A phenylalanine on a target helix, within reach of two binder helices at once, was the landmark of this site on glutathione S-transferase A5. Beside it ran a strip of mostly hydrophobic helical surface, bordered by charged residues. The binder was an 80-residue minibinder. All structures and changes in binding described here were predicted by computation, and none was measured.

Target sequence: MVEIDGMKLVQTRAILNYIASKYNLYGKDIKERALIDMYTEGIVDLTEMVSLLITCQPEERDAKTALVKEKIQNRYFPAFEKVLKSHGQDYLVGNKLSRADIHLVELLYYVAA

Starting binder: MFFKFLFKLFAKIRKIFKEMMKNGDLSLDDFDEEEFDKALDSFMKLIEELDDDDDDDDDELFAAAATLAKIILSYLKKNQ

Predicted starting complex, target first:
């Protein structure tokens, strides 16, 4: 874990968690919270995979980056699209913004880095 | 597709951030509304051009979505 980047990661996630708590983005009941937690854990696992690419040897980094992007594009994004189509709404859970949606944005931020 | 979901998600997050700043719940020093709106519009145009799932140009869509995420997160308090 890169020390400076690690500080940014923790700070950004802490800010996002603060927003989630303040605006009650944890779902309206236990069922919604379980779904939000399930999606968030999958997204955070992907974010951790992306952050570990920095520690790869440079000669392996391009290949591993391509594999992670392919997994996101061909496995995770279609699964999220299927969820969205199943209820026809603009958010992953509960027809309102939740921390699962926010962590998806965080994932995209680290992919760009 | 999923990129259209991301477009709608970014638009709604912007609306929430705007309301949070209006309410004083979140302090963003340098929210460049024009830069975000320009990036969002470019993302939608790119989605329309590359909405062929048989094409391997998803890297451009991915990069555009990542740019939007970077703009949003750079508006978090103090350390853009």
């Amino acid at each position: 874990m890169v020390e400076i980047d690690g500080m940014k990661l923790v700070q950004t996630r802490a800010i996002l968690n603060y927003i989630a708590s303040k605006y009650n983005l944890y779902g309206k009941d236990i069922k919604e919270r379980a779904l939000i937690d399930m999606y968030t854990e999958g997204i955070v696992d992907l974010t951790e995979m992306v952050s570990l690419l920095i520690t790869c040897q440079p000669e392996e980094r391009d290949a591993k980056t391509a594999l992670v992007k392919e997994k996101i594009q061909n496995r995770y994004f279609p699964a999220f699209e299927k969820v969205l189509k199943s209820h026809g709404q603009d958010y992953l859970v509960g027809n309102k913004l939740s921390r699962a949606d926010i962590h998806l944005v965080e994932l995209l931020y680290y992919v760009a880095a | 597709m999923f990129f259209k979901f991301l477009f709608k998600l970014f638009a709604k997050i912007r609306k929430i951030f705007k309301e949070m700043m209006k309410n004083g719940d979140l302090s963003l020093d340098d929210f460049d509304e024009e830069e975000f709106d320009k990036a969002l519009d470019s993302f939608m145009k790119l989605i329309e051009e590359l909405d062929d799932d048989d094409d391997d140009d998803d890297d451009e869509l991915f990069a555009a979505a990542a740019t939007l995420a970077k703009i949003i997160l750079s508006y978090l308090k103090k350390n853009q």

In the starting model, binder helix 1 laid F2 against that phenylalanine, the target's F77, and continued along the strip with F5, L6, L9, F10 and I13. From helix 3, binder F62 also reached F77, while binder A69 and L73 met target Y109. Each trial mutated the best design so far, called the parent, and was compared with it.

Trial 1, D58N/L73M, ranked about level with the parent and was not kept. Binder position 58, in helix 3, only grazed target Q73 as either aspartate or asparagine. Further along, leucine 73 had rested on target Y109, and the longer methionine also reached target T12 and E106. A wider reach did not necessarily make a better design.

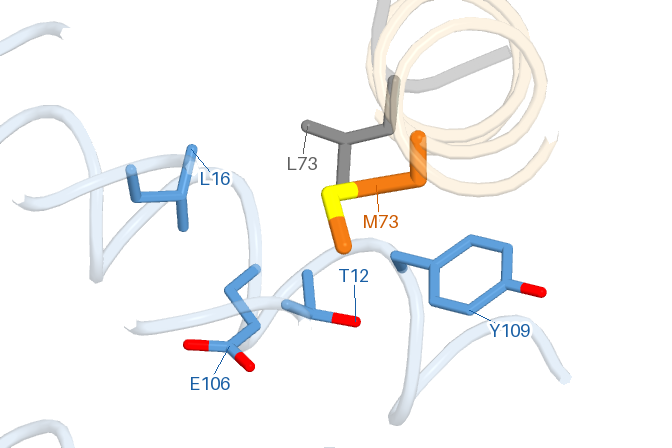
L73M beside target T12, E106 and Y109, with the old side chain in gray, the new one in orange and target residues in blue. Only one of the repeated predictions is pictured each time, with dashes for its possible hydrogen bonds; the description keeps to bonds found in a majority of the models.

In trial 2, F2Y/A65S had a negative predicted effect. Binder F2 had nestled among target F77, F80, E81 and L104, while A65, in helix 3, had brushed target L108. The variant could not be placed reliably, so its contacts were unknown. Each mutation added a hydroxyl near hydrophobic surface, where shedding water may have been costly, but the blame could not be divided.

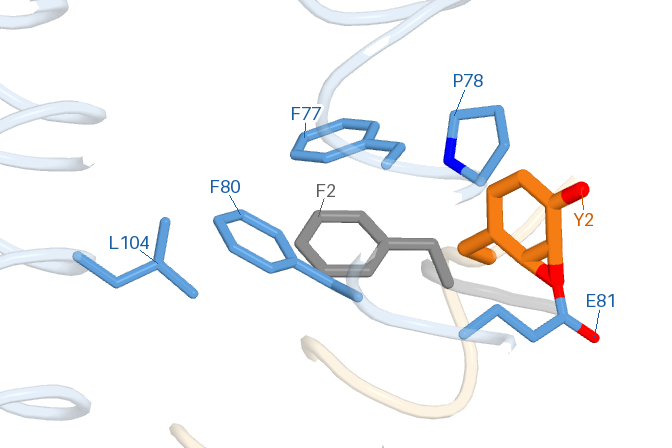
F2Y with target F77, F80, E81 and L104.

F5Y, in trial 3, was predicted to bind better. The phenylalanine in binder helix 1 had lain against target L84, D90 and L104. Tyrosine kept those neighbours, added target Y91 and D101, and formed a hydrogen bond to D101. The likely lesson was that a hydroxyl can pay its way when an acceptor lies at the edge of a hydrophobic patch. This design became the parent.

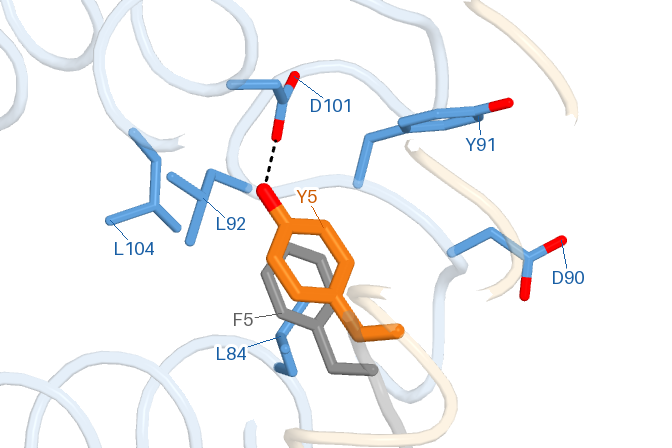
F5Y among target L84, D90, Y91, D101 and L104.

Trial 4 tested K12E, and predicted binding was essentially unchanged. In this parent the helix 1 lysine only skimmed target Y91 and L97, and the glutamate settled against L97. Elsewhere, binder D25 gained a backbone hydrogen bond to target D5 but also approached its negative charge. Tolerance of a charge reversal suggested that position 12 contributed little, and the parent stayed.

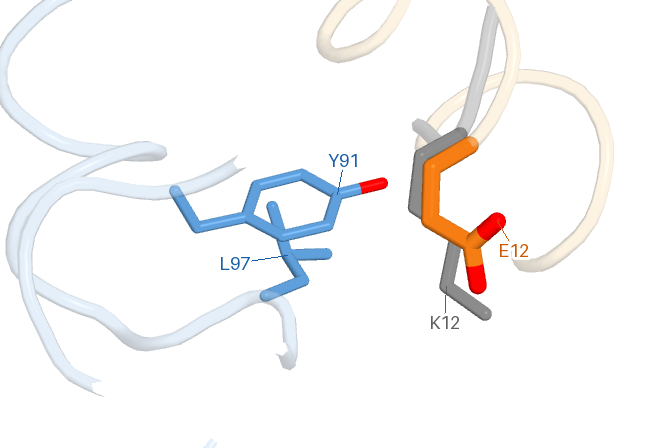
K12E next to target Y91 and L97.

With F2W, trial 5 ranked lower. Phenylalanine had contacted target F77, F80, E81 and L104, with a backbone hydrogen bond to E81. Tryptophan retained only the packing against F77 and E81, and binder L6 lost target L108. The larger ring system apparently fitted this recess poorly and disturbed the next turn of the helix.

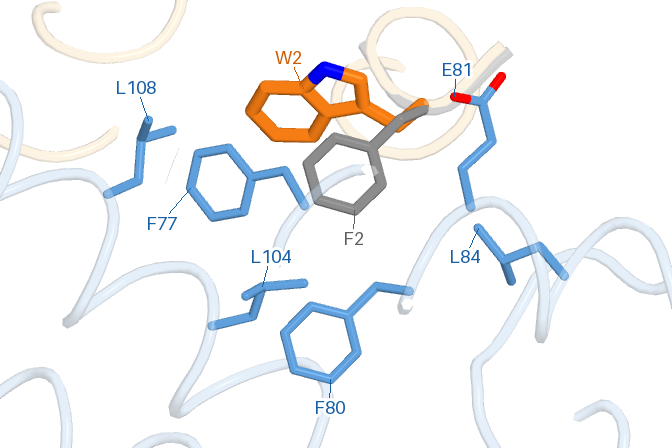
F2W with target F77, F80, E81, L104 and L108.

Trial 6, L73H/K77I, made no appreciable difference to the ranking. Binder L73 had touched target V105 and Y109. Histidine gave up V105, kept Y109, reached target Y110 and hydrogen-bonded to target E106. In the binder's terminal loop, isoleucine removed a positive charge near the target's K8 and lightly met target T12. These apparent benefits may have been offset by hydrophobic contacts lost along helix 1. Neither mutation was retained.

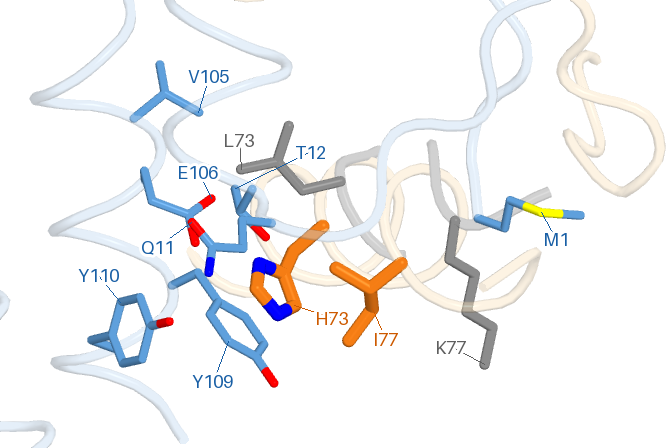
L73H/K77I near target T12, V105, E106, Y109 and Y110.

A69K gave a large predicted loss in trial 7. The alanine's methyl group, on binder helix 3, had sat against target L108 and Y109. No dependable arrangement emerged for the variant. A long, charged side chain probably had neither room nor a suitable partner there. An interface alanine can mark a place where two helices approach closely.

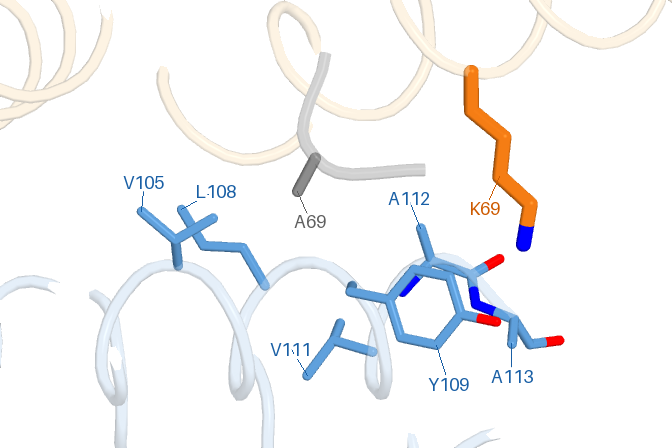
A69K laid onto the parent's pose, with target V105, L108, Y109 and A112.

Trial 8 combined L9N/I13Q and ranked far lower. In the middle of binder helix 1, L9 had contacted target D101 and V105, and I13 had contacted target I102 and V105. With amides at both positions, the binder sat differently: N9 found no consistent partner, and Q13 only brushed target L108. The pair had probably provided a hydrophobic anchor, although their separate contributions were not resolved.

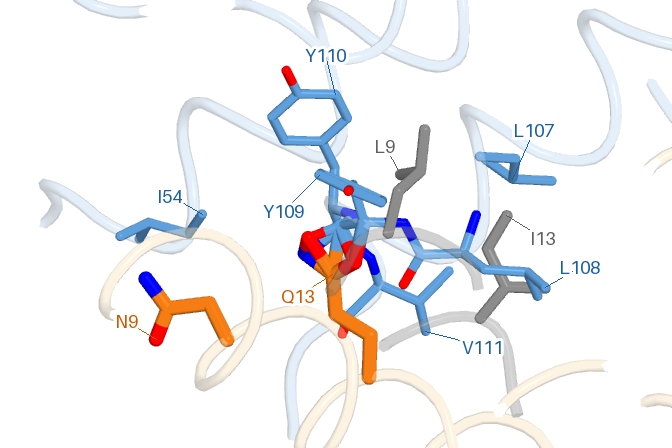
L9N/I13Q with the old binder laid onto the new pose, near target L107, L108 and Y109.

In trial 9, the predicted effect of F2M was positive. Methionine kept the ring's contacts with target F77 and F80 but gave up E81 and L104. Meanwhile, binder F3 and L6 both came against target F77, and binder K8 gained packing with target D90. A slender, flexible side chain may have let the helix settle around F77, which would also fit the losses in the tryptophan and tyrosine variants. F2M was carried forward.

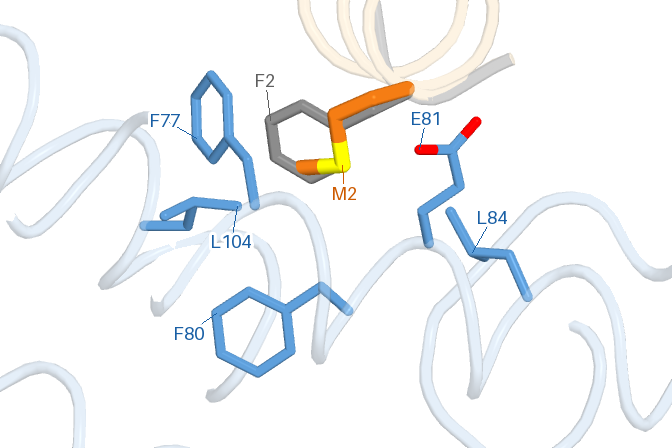
F2M with target F77, F80, E81 and L104.

Trial 10, I13L/I72M, produced a predicted gain, and both mutations entered the parent. Binder L13 preserved the isoleucine's contacts with target I102 and V105 and extended to target L97. Position 72, in helix 3, had no persistent target contact before or after. Both mutations replaced a beta-branched residue with one that generally suits helices better, so packing or helix stability could have contributed. Neither was tested alone.

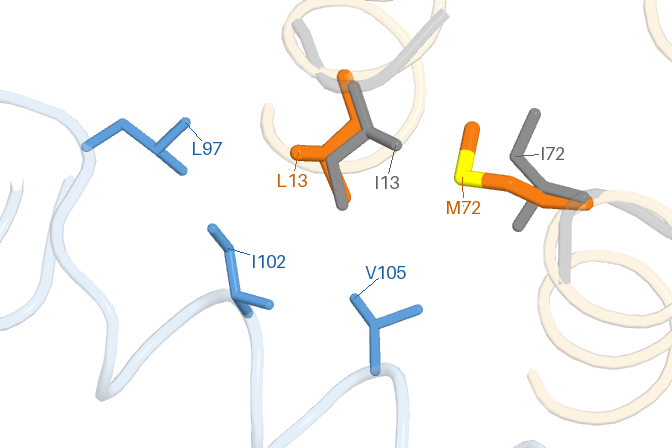
I13L/I72M, with target L97, I102 and V105.

F3I/S27W, in trial 11, was predicted to bind much worse. Binder F3 had leaned on target F77, and S27, in a loop, had shared a backbone-to-backbone hydrogen bond with target E3. Neither replacement held a lasting contact, and binder Y5 and L6 lost target D90 and L108, respectively. Removal of the aromatic contact, distortion of the loop, or both could have been responsible.

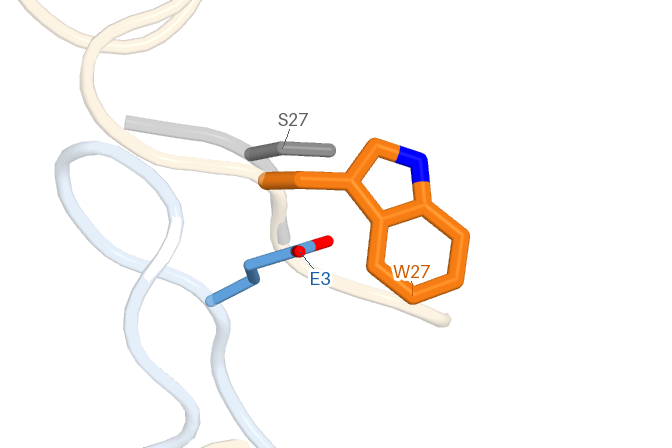
S27W beside target E3.

Trial 12 made the mutation L73V and ranked below the parent. By then, binder L73 spanned target L16, V105, E106 and Y109, whereas valine reached only T12 and Y109. Binder L13 also lost target I102. Valine was probably too short to bridge this surface, a reading consistent with the earlier tolerance of methionine and histidine.

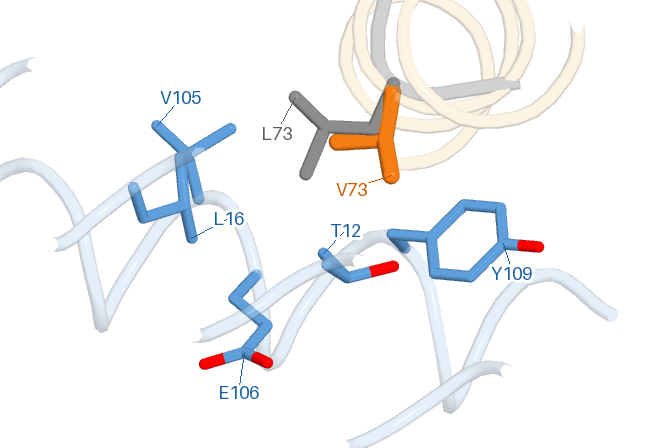
L73V among target T12, L16, V105, E106 and Y109.

For K8R, in trial 13, the predicted effect was neutral. The lysine on binder helix 1 already formed a salt bridge with D90, in a target loop. Arginine preserved the bridge and added packing against the same residue. Either positive side chain seemed adequate, and the parent kept its lysine.

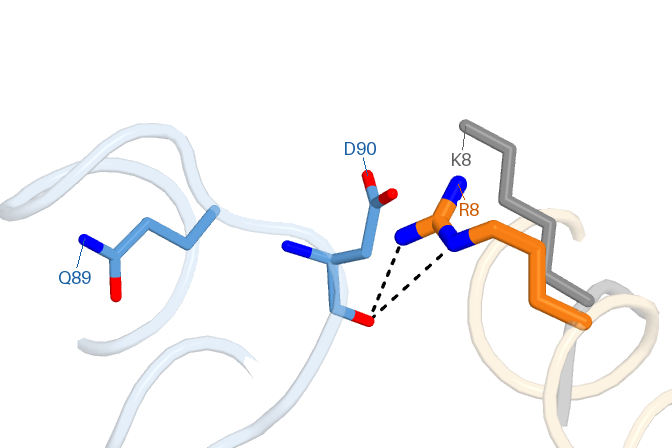
K8R beside target Q89 and D90.

Trial 14, L26Q/L73P, brought a predicted loss. The binder's loop residue L26 had lain against target V2 and I4, whereas glutamine contacted target Y18 and hydrogen-bonded to it. Proline at 73 surrendered target L16, V105, E106 and Y109 for glancing contact with T12 and I15. Its short reach and missing backbone NH made it a plausible cause, but the loop mutation could also have mattered.

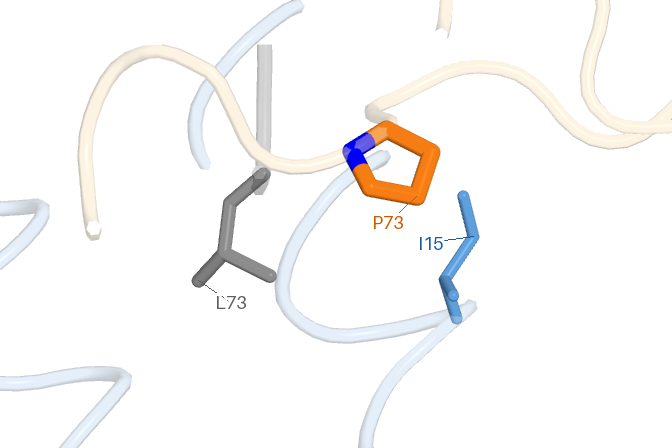
L73P near target I15, with the old binder laid onto the new pose.

A69P was predicted to bind worse in trial 15. Proline retained the alanine's contacts with target L108 and Y109 and even added V105. One turn away, however, binder L73 lost target L16 and V105. Proline may have bent or displaced helix 3, so that a local contact came at a neighbour's expense.

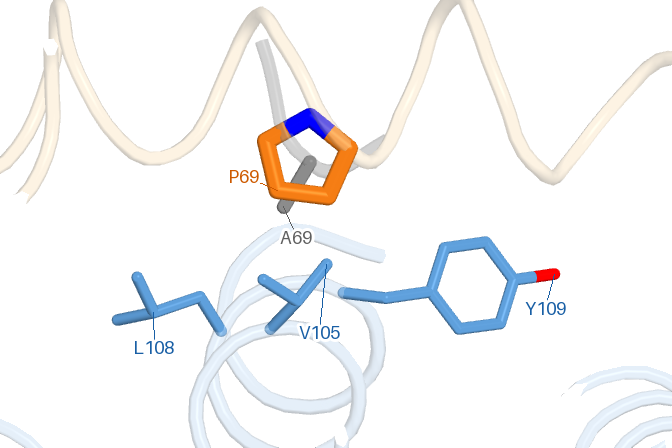
A69P against target V105, L108 and Y109.

In trial 16, D58P left the ranking about where it was and was not adopted. Both side chains made only marginal contact with target Q73. Position 58 lay near the beginning of binder helix 3, where proline is generally easier to accommodate than in mid-helix, which may explain the tolerance.

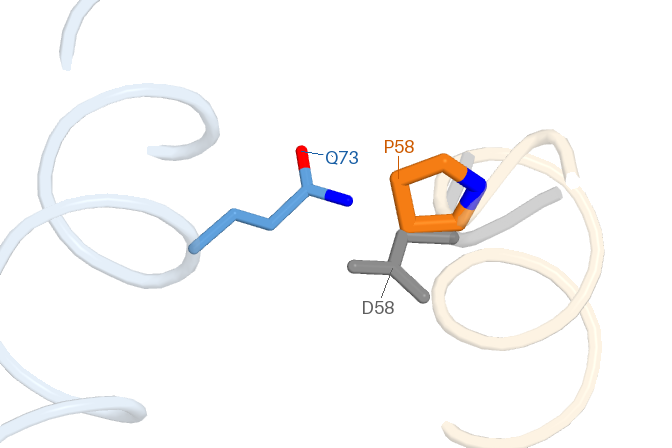
D58P next to target Q73.

Trial 17, M1S/K8R, ranked higher and became the parent. At the binder's N terminus, methionine had contacted target E81, L84 and K85, while serine scarcely reached E81. Binder R8 kept the salt bridge to target D90 and again added packing there. Because K8R alone had been neutral on the same parent, the predicted gain pointed to M1S, by itself or together with arginine. The contacts did not explain why.

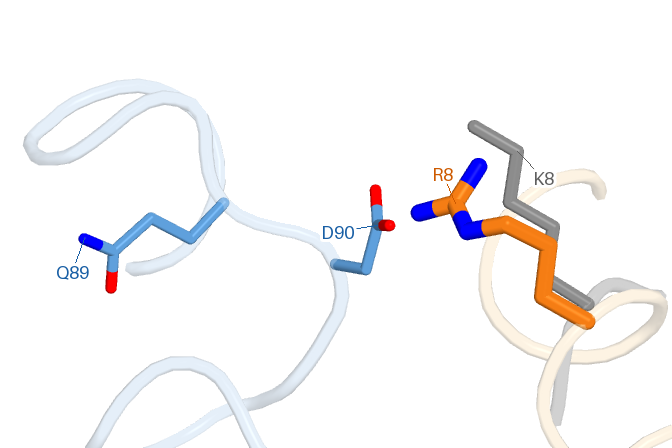
K8R with target Q89 and D90.

The predicted effect of F62W, in trial 18, was negative. From helix 3, binder F62 had fitted among target K69, I72, Q73, F77, L108 and V111. Tryptophan held only Q73, F77 and L108. Binder F3 and L6 also lost target F77, and binder D59 lost its hydrogen bond to target Q73. The extra bulk seemed to unsettle the place where both binder helices converged on the target.

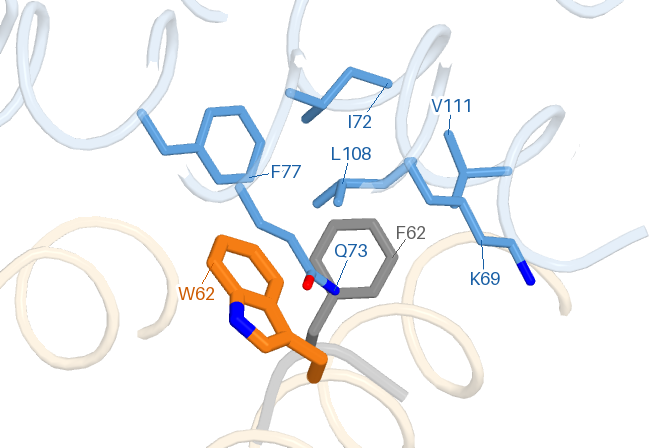
F62W among target K69, I72, Q73, F77, L108 and V111.

The best design overall came from trial 17 and carried M1S/F2M/F5Y/K8R/I13L/I72M. It ranked far above the starting binder, and its interface was predicted with confidence.

Final binder: SMFKYLFRLFAKLRKIFKEMMKNGDLSLDDFDEEEFDKALDSFMKLIEELDDDDDDDDDELFAAAATLAKIMLSYLKKNQ

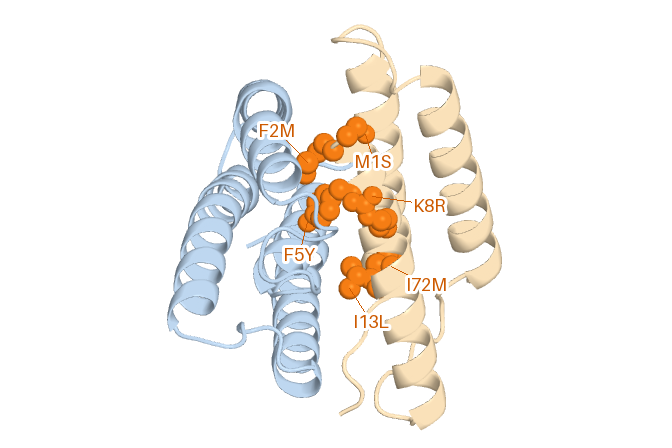
The whole final complex, with the target in pale blue, the binder in pale orange and side chains that differ from the start as orange spheres.

The predictions favored a binder that covered the target's hydrophobic strip with two helices and closely fitted side chains. Around target F77, that meant a flexible methionine at binder position 2, phenylalanines at 3 and 62, and leucine at 6. Over target I102 and V105, it meant hydrophobic residues at binder positions 9 and 13, both leucine in the best design. Near target L108 and Y109, the preference was for a small alanine at binder position 69 and a side chain with at least leucine's reach at 73. At the acidic border, the favored design paired binder Y5 with target D101 and a lysine or arginine at binder position 8 with target D90.

The predictions disfavored tryptophan at binder positions 2 and 62, lysine or proline at 69, valine at 73, and polar amides at 9 and 13 together. They also went against F2Y/A65S, F3I/S27W and L26Q/L73P, though only as pairs. Binder positions 12 and 58 tolerated the substitutions tried but offered no predicted gain.